The target is an antibiotic biosynthesis monooxygenase from Gammaproteobacteria.

Target sequence: MSAPDTPLVFYVKLQVKPERVQDWLDALHTLVDRMADEPAFVSCDLHRDAQDPTLFTLYERWNEASVEDFLAHQSTDYRAAYDALLPELLQRPREPQVLELLQSWR

Starting nanobody, numbered sequentially along the chain: QVQLAESGGGLVQPGGSLRLSCSASGGLISYFVMGWYRQAPGKQRELVASISGYGRTRTNYADSVKGRFTISRDNVEKRVYLEMNNLKPEDTAVYYCNAFLYPLDYWGQGTQVTVSS

Folding the sequences together gives this model.
Amino acid sequence: MSAPDTPLVFYVKLQVKPERVQDWLDALHTLVDRMADEPAFVSCDLHRDAQDPTLFTLYERWNEASVEDFLAHQSTDYRAAYDALLPELLQRPREPQVLELLQSWR
Amino acid sequence: QVQLAESGGGLVQPGGSLRLSCSASGGLISYFVMGWYRQAPGKQRELVASISGYGRTRTNYADSVKGRFTISRDNVEKRVYLEMNNLKPEDTAVYYCNAFLYPLDYWGQGTQVTVSS
Repeated sequence: MSAPDTPLVFYVKLQVKPERVQDWLDALHTLVDRMADEPAFVSCDLHRDAQDPTLFTLYERWNEASVEDFLAHQSTDYRAAYDALLPELLQRPREPQVLELLQSWR
Repeated sequence: QVQLAESGGGLVQPGGSLRLSCSASGGLISYFVMGWYRQAPGKQRELVASISGYGRTRTNYADSVKGRFTISRDNVEKRVYLEMNNLKPEDTAVYYCNAFLYPLDYWGQGTQVTVSS
């Protein structure tokens, strides 16, 4: 295991239309399968809210130095295809946050 | 970094028309899904229209504006437009330009549209 580093971290909340949850899950699975092959990819955790079955979160970690560097590498057909679907699948705009890792416990 | 600026809002009578424009800066704008959202006082921001940046053009419209509003984009000029026709008082809101490319969203500062007799 490499020494701990300070990855670029995203936390993304998505409120999916109830009737489109499976469509969104399929689209997300396709996207993440492609992203997982990228050299900078570290991890992506998908969670569903325990009380709201239409609320999901993504916790993503990437080996990139900054948001600007990350975005420069995001011109991929599979990201664009996923993004094109979101206005149709979501109840409201997704809520991304850029996070700073302060501490990890194992 | 993406920056967005809206223009074209204003006061208009019912049945009137407006054209909103959003200028975008930043490298990858042709890949971004662009859109217009609106927010009336006391309500949540809602989708008005969106247009894809990649592949076949995909548009999405709120049911309340279908047939009255048209979204378009110009990737050379890095602009997105909203043609609003047959405006109604319920269209009164702040209109926000939105651009998103996984996993981030960018928003303009908003432009007020008021439909009042």

Every structure and binding outcome here is computed, not measured in an experiment.

Round 1 makes the substitution L104I in the nanobody's CDR3, where leucine packs against target F10, L71 and P96. Predicted binding is about the same, so the starting design remains the current lead. Isoleucine touches target V98 instead, apparently trading one hydrophobic contact surface for a comparable one.

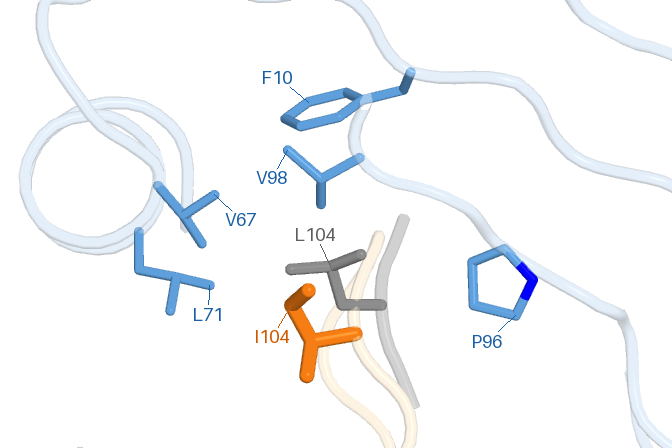
L104I near target F10, L71, P96 and V98, with the old side chain gray, the new one orange and target residues blue. Each close-up shows one of several predicted models, with close polar atoms joined by dashes; the text counts only contacts that most of the models share.

Round 2 combines Y31T in CDR1 with D105Y in CDR3. Y31 rests against target S75 and A80, while D105 forms a salt bridge with target R94. The variant is predicted to bind far more weakly and is dropped. No reliable bound arrangement emerges. Losing the charge pair is a plausible cause, but the two substitutions cannot be separated.

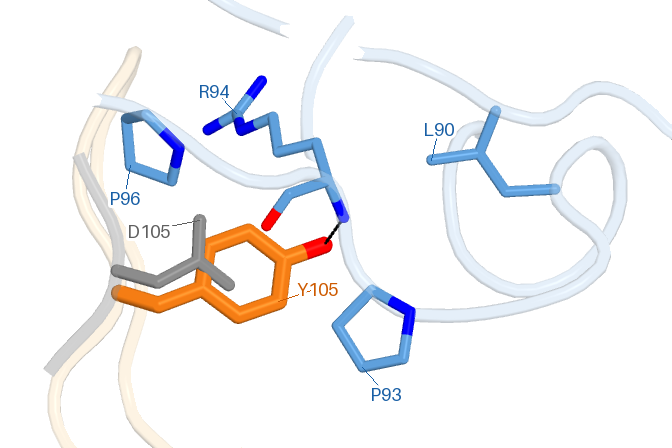
D105Y beside target P93, R94 and P96.

Round 3 tests Y31K, again replacing the ring that lies against target S75 and A80. This design is predicted to bind far more tightly and becomes the current lead. The lysine only grazes S75, but the nanobody shifts: its N60 hydrogen-bonds to the backbone of target A84, its L101 reaches target L71, and its Y102 reaches target F10. Some other contacts are lost. The gain may come from this reseating, perhaps helped by a positive charge near the target's acidic D77.

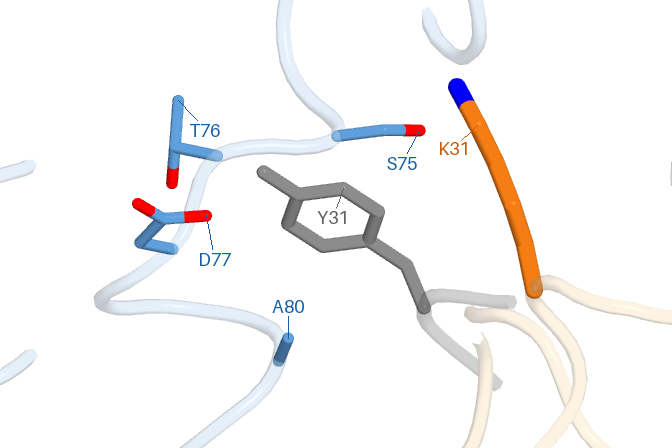
Y31K with target S75, T76, D77 and A80.

Round 4 pairs R58Q in CDR2 with P103Y in CDR3. R58 has no persistent contact in the current lead, whereas P103 nestles against target F10, V67, F70 and V98. The pair is predicted to bind much more weakly and is discarded. Q58 touches target A84, and Y103 meets target F10 and P96 but misses the rest of proline's patch. A compact, rigid residue may fit there better, although R58Q could also contribute.

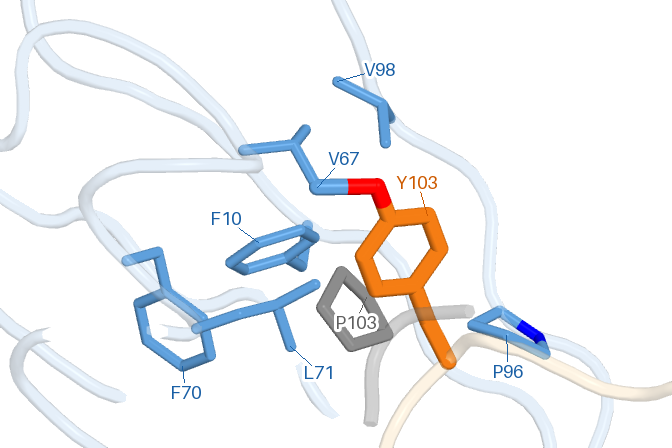
P103Y among target F10, V67, F70, P96 and V98.

Round 5 introduces F100Y and Y102A, both in CDR3. F100 packs against target R94 and P96. Y102 contacts target F10, V12, F70, R79 and R94, and both touches and hydrogen-bonds to target E60. With these changes the nanobody is predicted to bind more weakly, so the current lead stands. Y100 lies against target L86 and P87, while A102 touches target Y82 and makes backbone hydrogen bonds to R79 and D83. Neighboring P103 loses target V67 and V98, suggesting a rearranged loop that neither substitution can be blamed for alone.

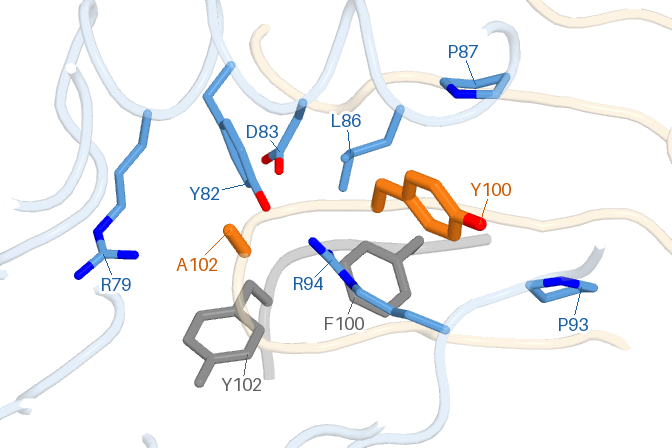
Y102A and F100Y near target R79, Y82, D83, L86 and P87.

In round 6, V33I enlarges a CDR1 residue that touches target D83, and Y102F removes the hydroxyl that bonds to target E60. The result is predicted to bind far more weakly and is set aside. I33 adds contact with target A84. F102 keeps much of tyrosine's packing, but sits against E60 without a hydrogen bond. A nonpolar ring beside a carboxylate may be costly, though the larger residue at 33 could matter too.

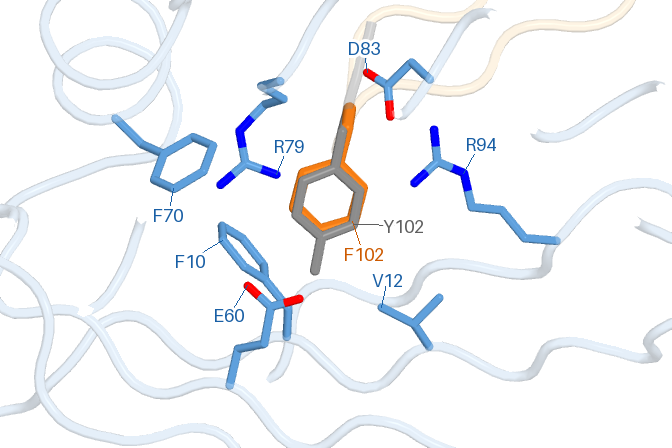
Y102F with target F10, V12, E60 and F70.

Round 7 brings in K31R and L101R. K31 brushes target S75, and L101 in CDR3 packs against target L71. Predicted binding hardly changes, and neither substitution is kept. R31 stays at the margin, while R101 retains L71 and adds a hydrogen bond to S75. Arginine's aliphatic stem can probably stand in for leucine here, with no evident net gain from its polar tip.

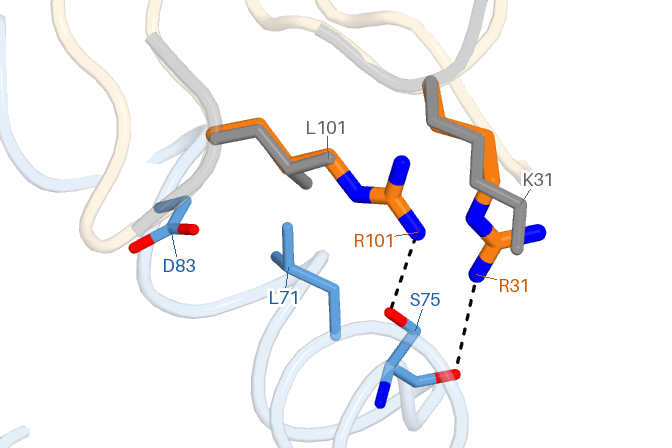
L101R and K31R near target L71, S75 and D83.

Round 8 makes the single substitution Y102V, replacing the ring that reaches target F10, V12, E60 and F70. The valine variant is predicted to bind more weakly and is not retained. The nanobody shifts, and V102 packs against target Y82, D83 and R94, with backbone hydrogen bonds to R79 and D83. These apparently fail to repay the loss of tyrosine's contacts and of P103's hold on target V67 and V98.

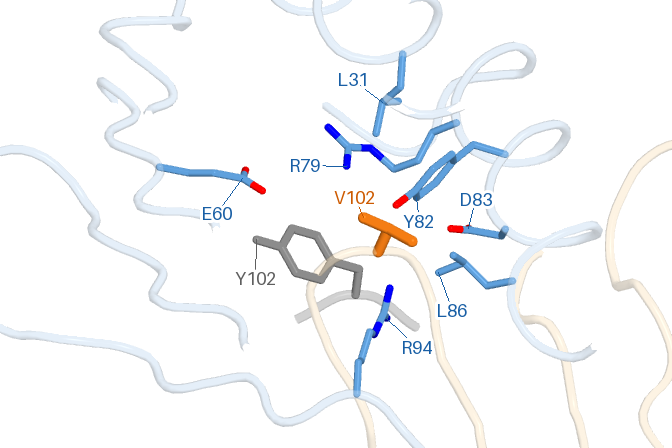
Y102V with target E60, R79, Y82, D83 and R94.

Round 9 tries Y102G, removing the same side chain and its hydrogen bond to target E60. Now the nanobody is predicted to bind more tightly, and this design takes over as the current lead. G102 hydrogen-bonds through its backbone to target D83 and R94. The binder shifts so that L28 and F32 in CDR1 reach target L71, and K31 bonds to the backbone of target S75. Smallness alone is an unlikely explanation, given the valine and alanine variants. Glycine may permit a backbone shape or close approach that they cannot.

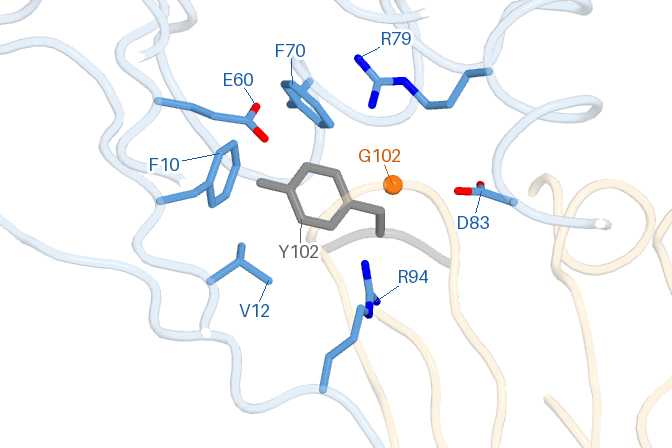
Y102G with target F10, E60, F70, D83 and R94.

Round 10 revisits L104I, with the leucine now against target F10, V67, F70 and L71. The prediction is essentially unchanged, so the current lead keeps leucine. Isoleucine loses F70 but holds the others, suggesting that this patch accepts either branched hydrophobic shape.

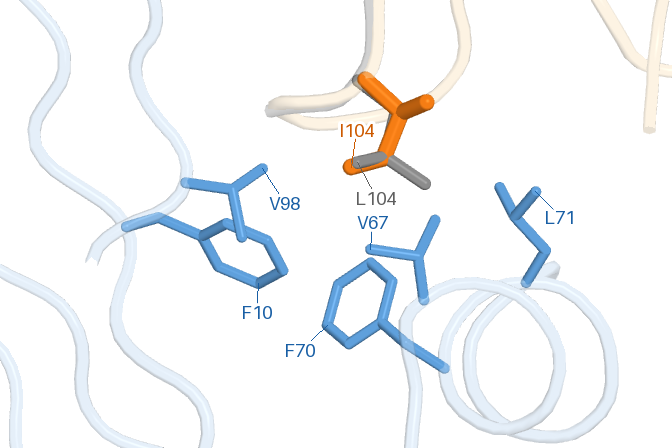
L104I against target F10, V67, F70 and L71.

Round 11 applies L101P to a residue touching target L71 and S75. This variant is predicted to bind far more weakly and is abandoned. Proline keeps only L71, and the binder's L28 and F32 lose their contact with that residue. A new salt bridge from K31 to target D77 does not compensate. Proline restricts the backbone and lacks an amide hydrogen, so it may distort the loop next to G102.

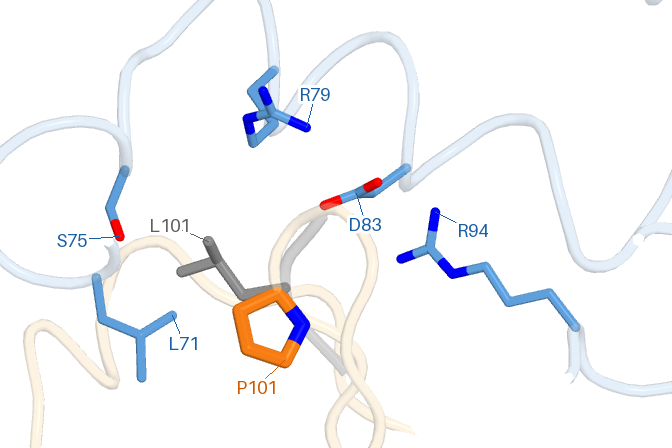
L101P near target L71, S75 and R79.

Round 12 joins Y54E in CDR2 to L104I. Y54 makes only glancing contact with target D77, and L104 sits on target F10, V67, F70 and L71. Together they give a design that is predicted to bind more tightly, and both enter the current lead. I104 packs as in round 10, E54 has no lasting target contact, and K31 trades its hydrogen bond to target S75 for packing. Since L104I alone made no difference on the same background, Y54E probably supplies the gain, alone or in combination. The contacts do not explain why.

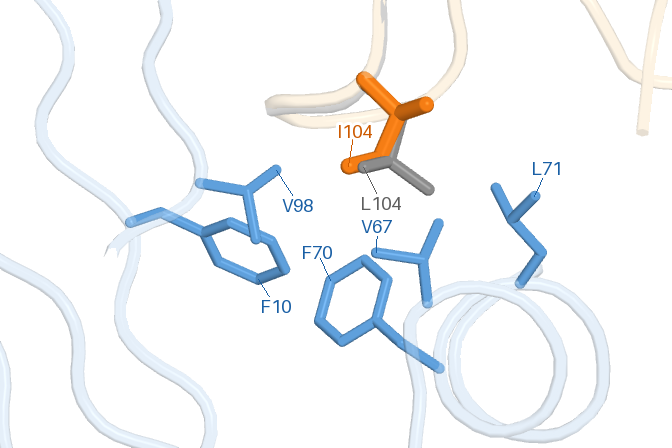
L104I beside target F10, V67, F70 and L71.

Round 13 tests F100E, where the phenyl ring lies against target D83, L86, P87 and R94. The charged variant is predicted to bind more weakly, so phenylalanine stays. E100 forms a salt bridge with R94, but the binder's D105 loses its own. The design thus seems to exchange one charge pair for another while giving up broad packing.

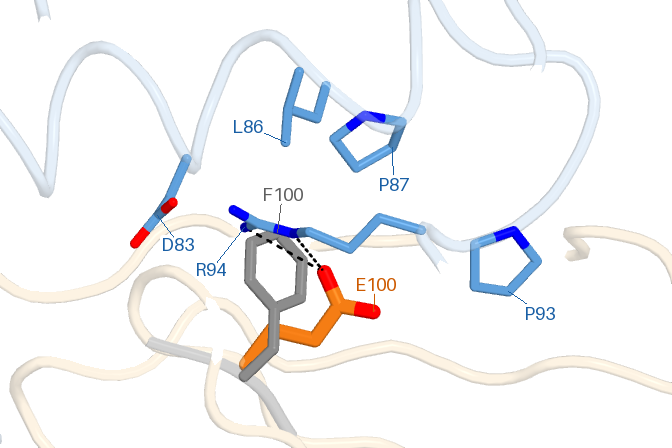
F100E with target D83, L86, P87 and R94.

Round 14 makes S52M in CDR2, where serine touches target A84. Methionine is predicted to bind more weakly at this position and is passed over. It still meets only A84, while the binder's R58 loses that residue and its K31 loses target S75. The longer side chain may hold nearby parts of the nanobody away from the surface.

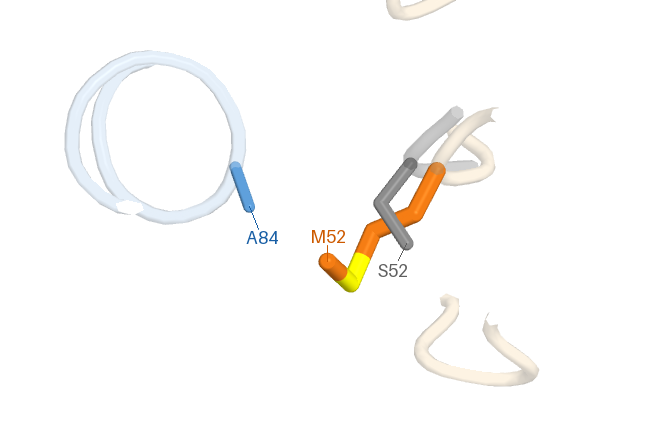
S52M beside target A84.

Round 15 combines P103G and I104T. P103 packs against target F10 and F70, and I104 against target F10, V67 and L71. The variant is predicted to bind much more weakly, leaving the current lead in place. Its position on the target cannot be modelled with confidence. Extra flexibility and reduced hydrophobic surface probably undermine the loop's grip, though each substitution's share is unknown.

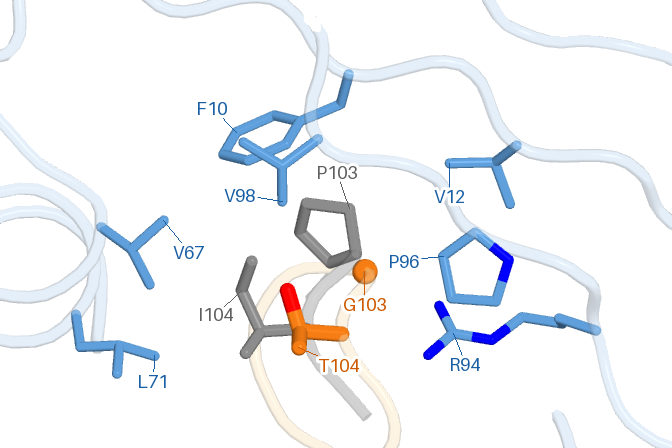
P103G and I104T laid onto the earlier design's pose, near target F10, V67, L71 and V98.

Round 16 introduces G102W and Y106W in CDR3. G102 makes backbone hydrogen bonds to target D83 and R94, and Y106 skims target V67 and L71. This design is predicted to bind far more weakly and is not carried forward. W102 reaches target V12, L14, L31, L58, Y82, L86 and R94 and hydrogen-bonds to target E60, while W106 touches target L71. However, the binder's F32 and L101 lose L71, and its I104 loses target V67. Filling the pocket may disturb the wider fit, although W106 could also be responsible.

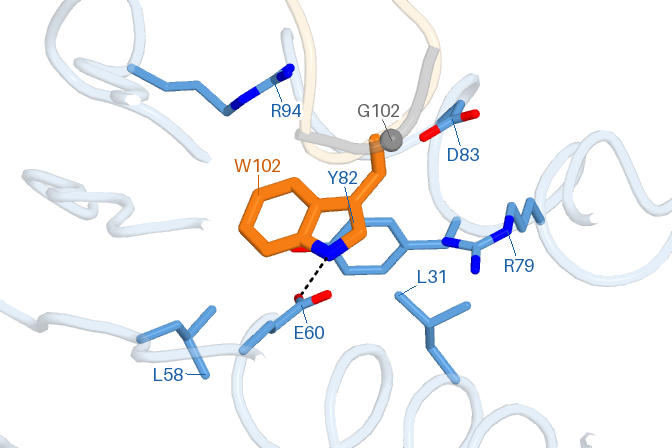
G102W among target L31, L58, E60, Y82 and R94.

The best design overall is that of round 12, carrying Y31K, Y54E, Y102G and L104I. It has a confidently modelled interface and is predicted to bind far more tightly than the starting nanobody.

Final sequence: QVQLAESGGGLVQPGGSLRLSCSASGGLISKFVMGWYRQAPGKQRELVASISGEGRTRTNYADSVKGRFTISRDNVEKRVYLEMNNLKPEDTAVYYCNAFLGPIDYWGQGTQVTVSS

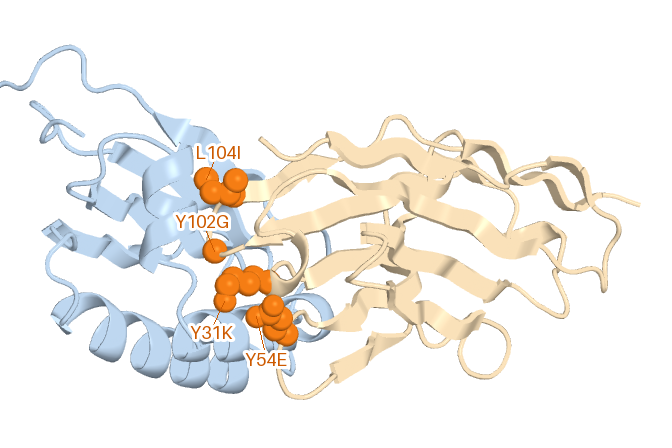
The whole final complex, with the target pale blue, the binder pale orange and side chains that differ from the start as orange spheres.

For this target, the predictions favor hydrophobic cover over the patch formed by its F10, V67, F70 and L71. The binder supplies this with proline at 103 and leucine or isoleucine at 104, joined at L71 by L28, F32 and L101. Along the target helix from D83 to E88, the preferred design places the F100 ring and a small residue at 52, with R58 forming a salt bridge to E88. Target R94 pairs with the binder's D105, and target P93 rests against framework residues Y37 and W107.

Glycine is the favored residue at binder position 102, where the backbone bonds to target D83 and R94. Lysine is preferred to tyrosine at 31, and glutamate is tentatively preferred at 54, though neither makes much direct contact. The predictions argue against proline at 101, glutamate at 100, methionine at 52 and valine at 102. Less certainly, because these came in paired substitutions, they also discourage tryptophan or phenylalanine at 102, losing the acid at 105, and disrupting the compact hydrophobic pair at 103 and 104.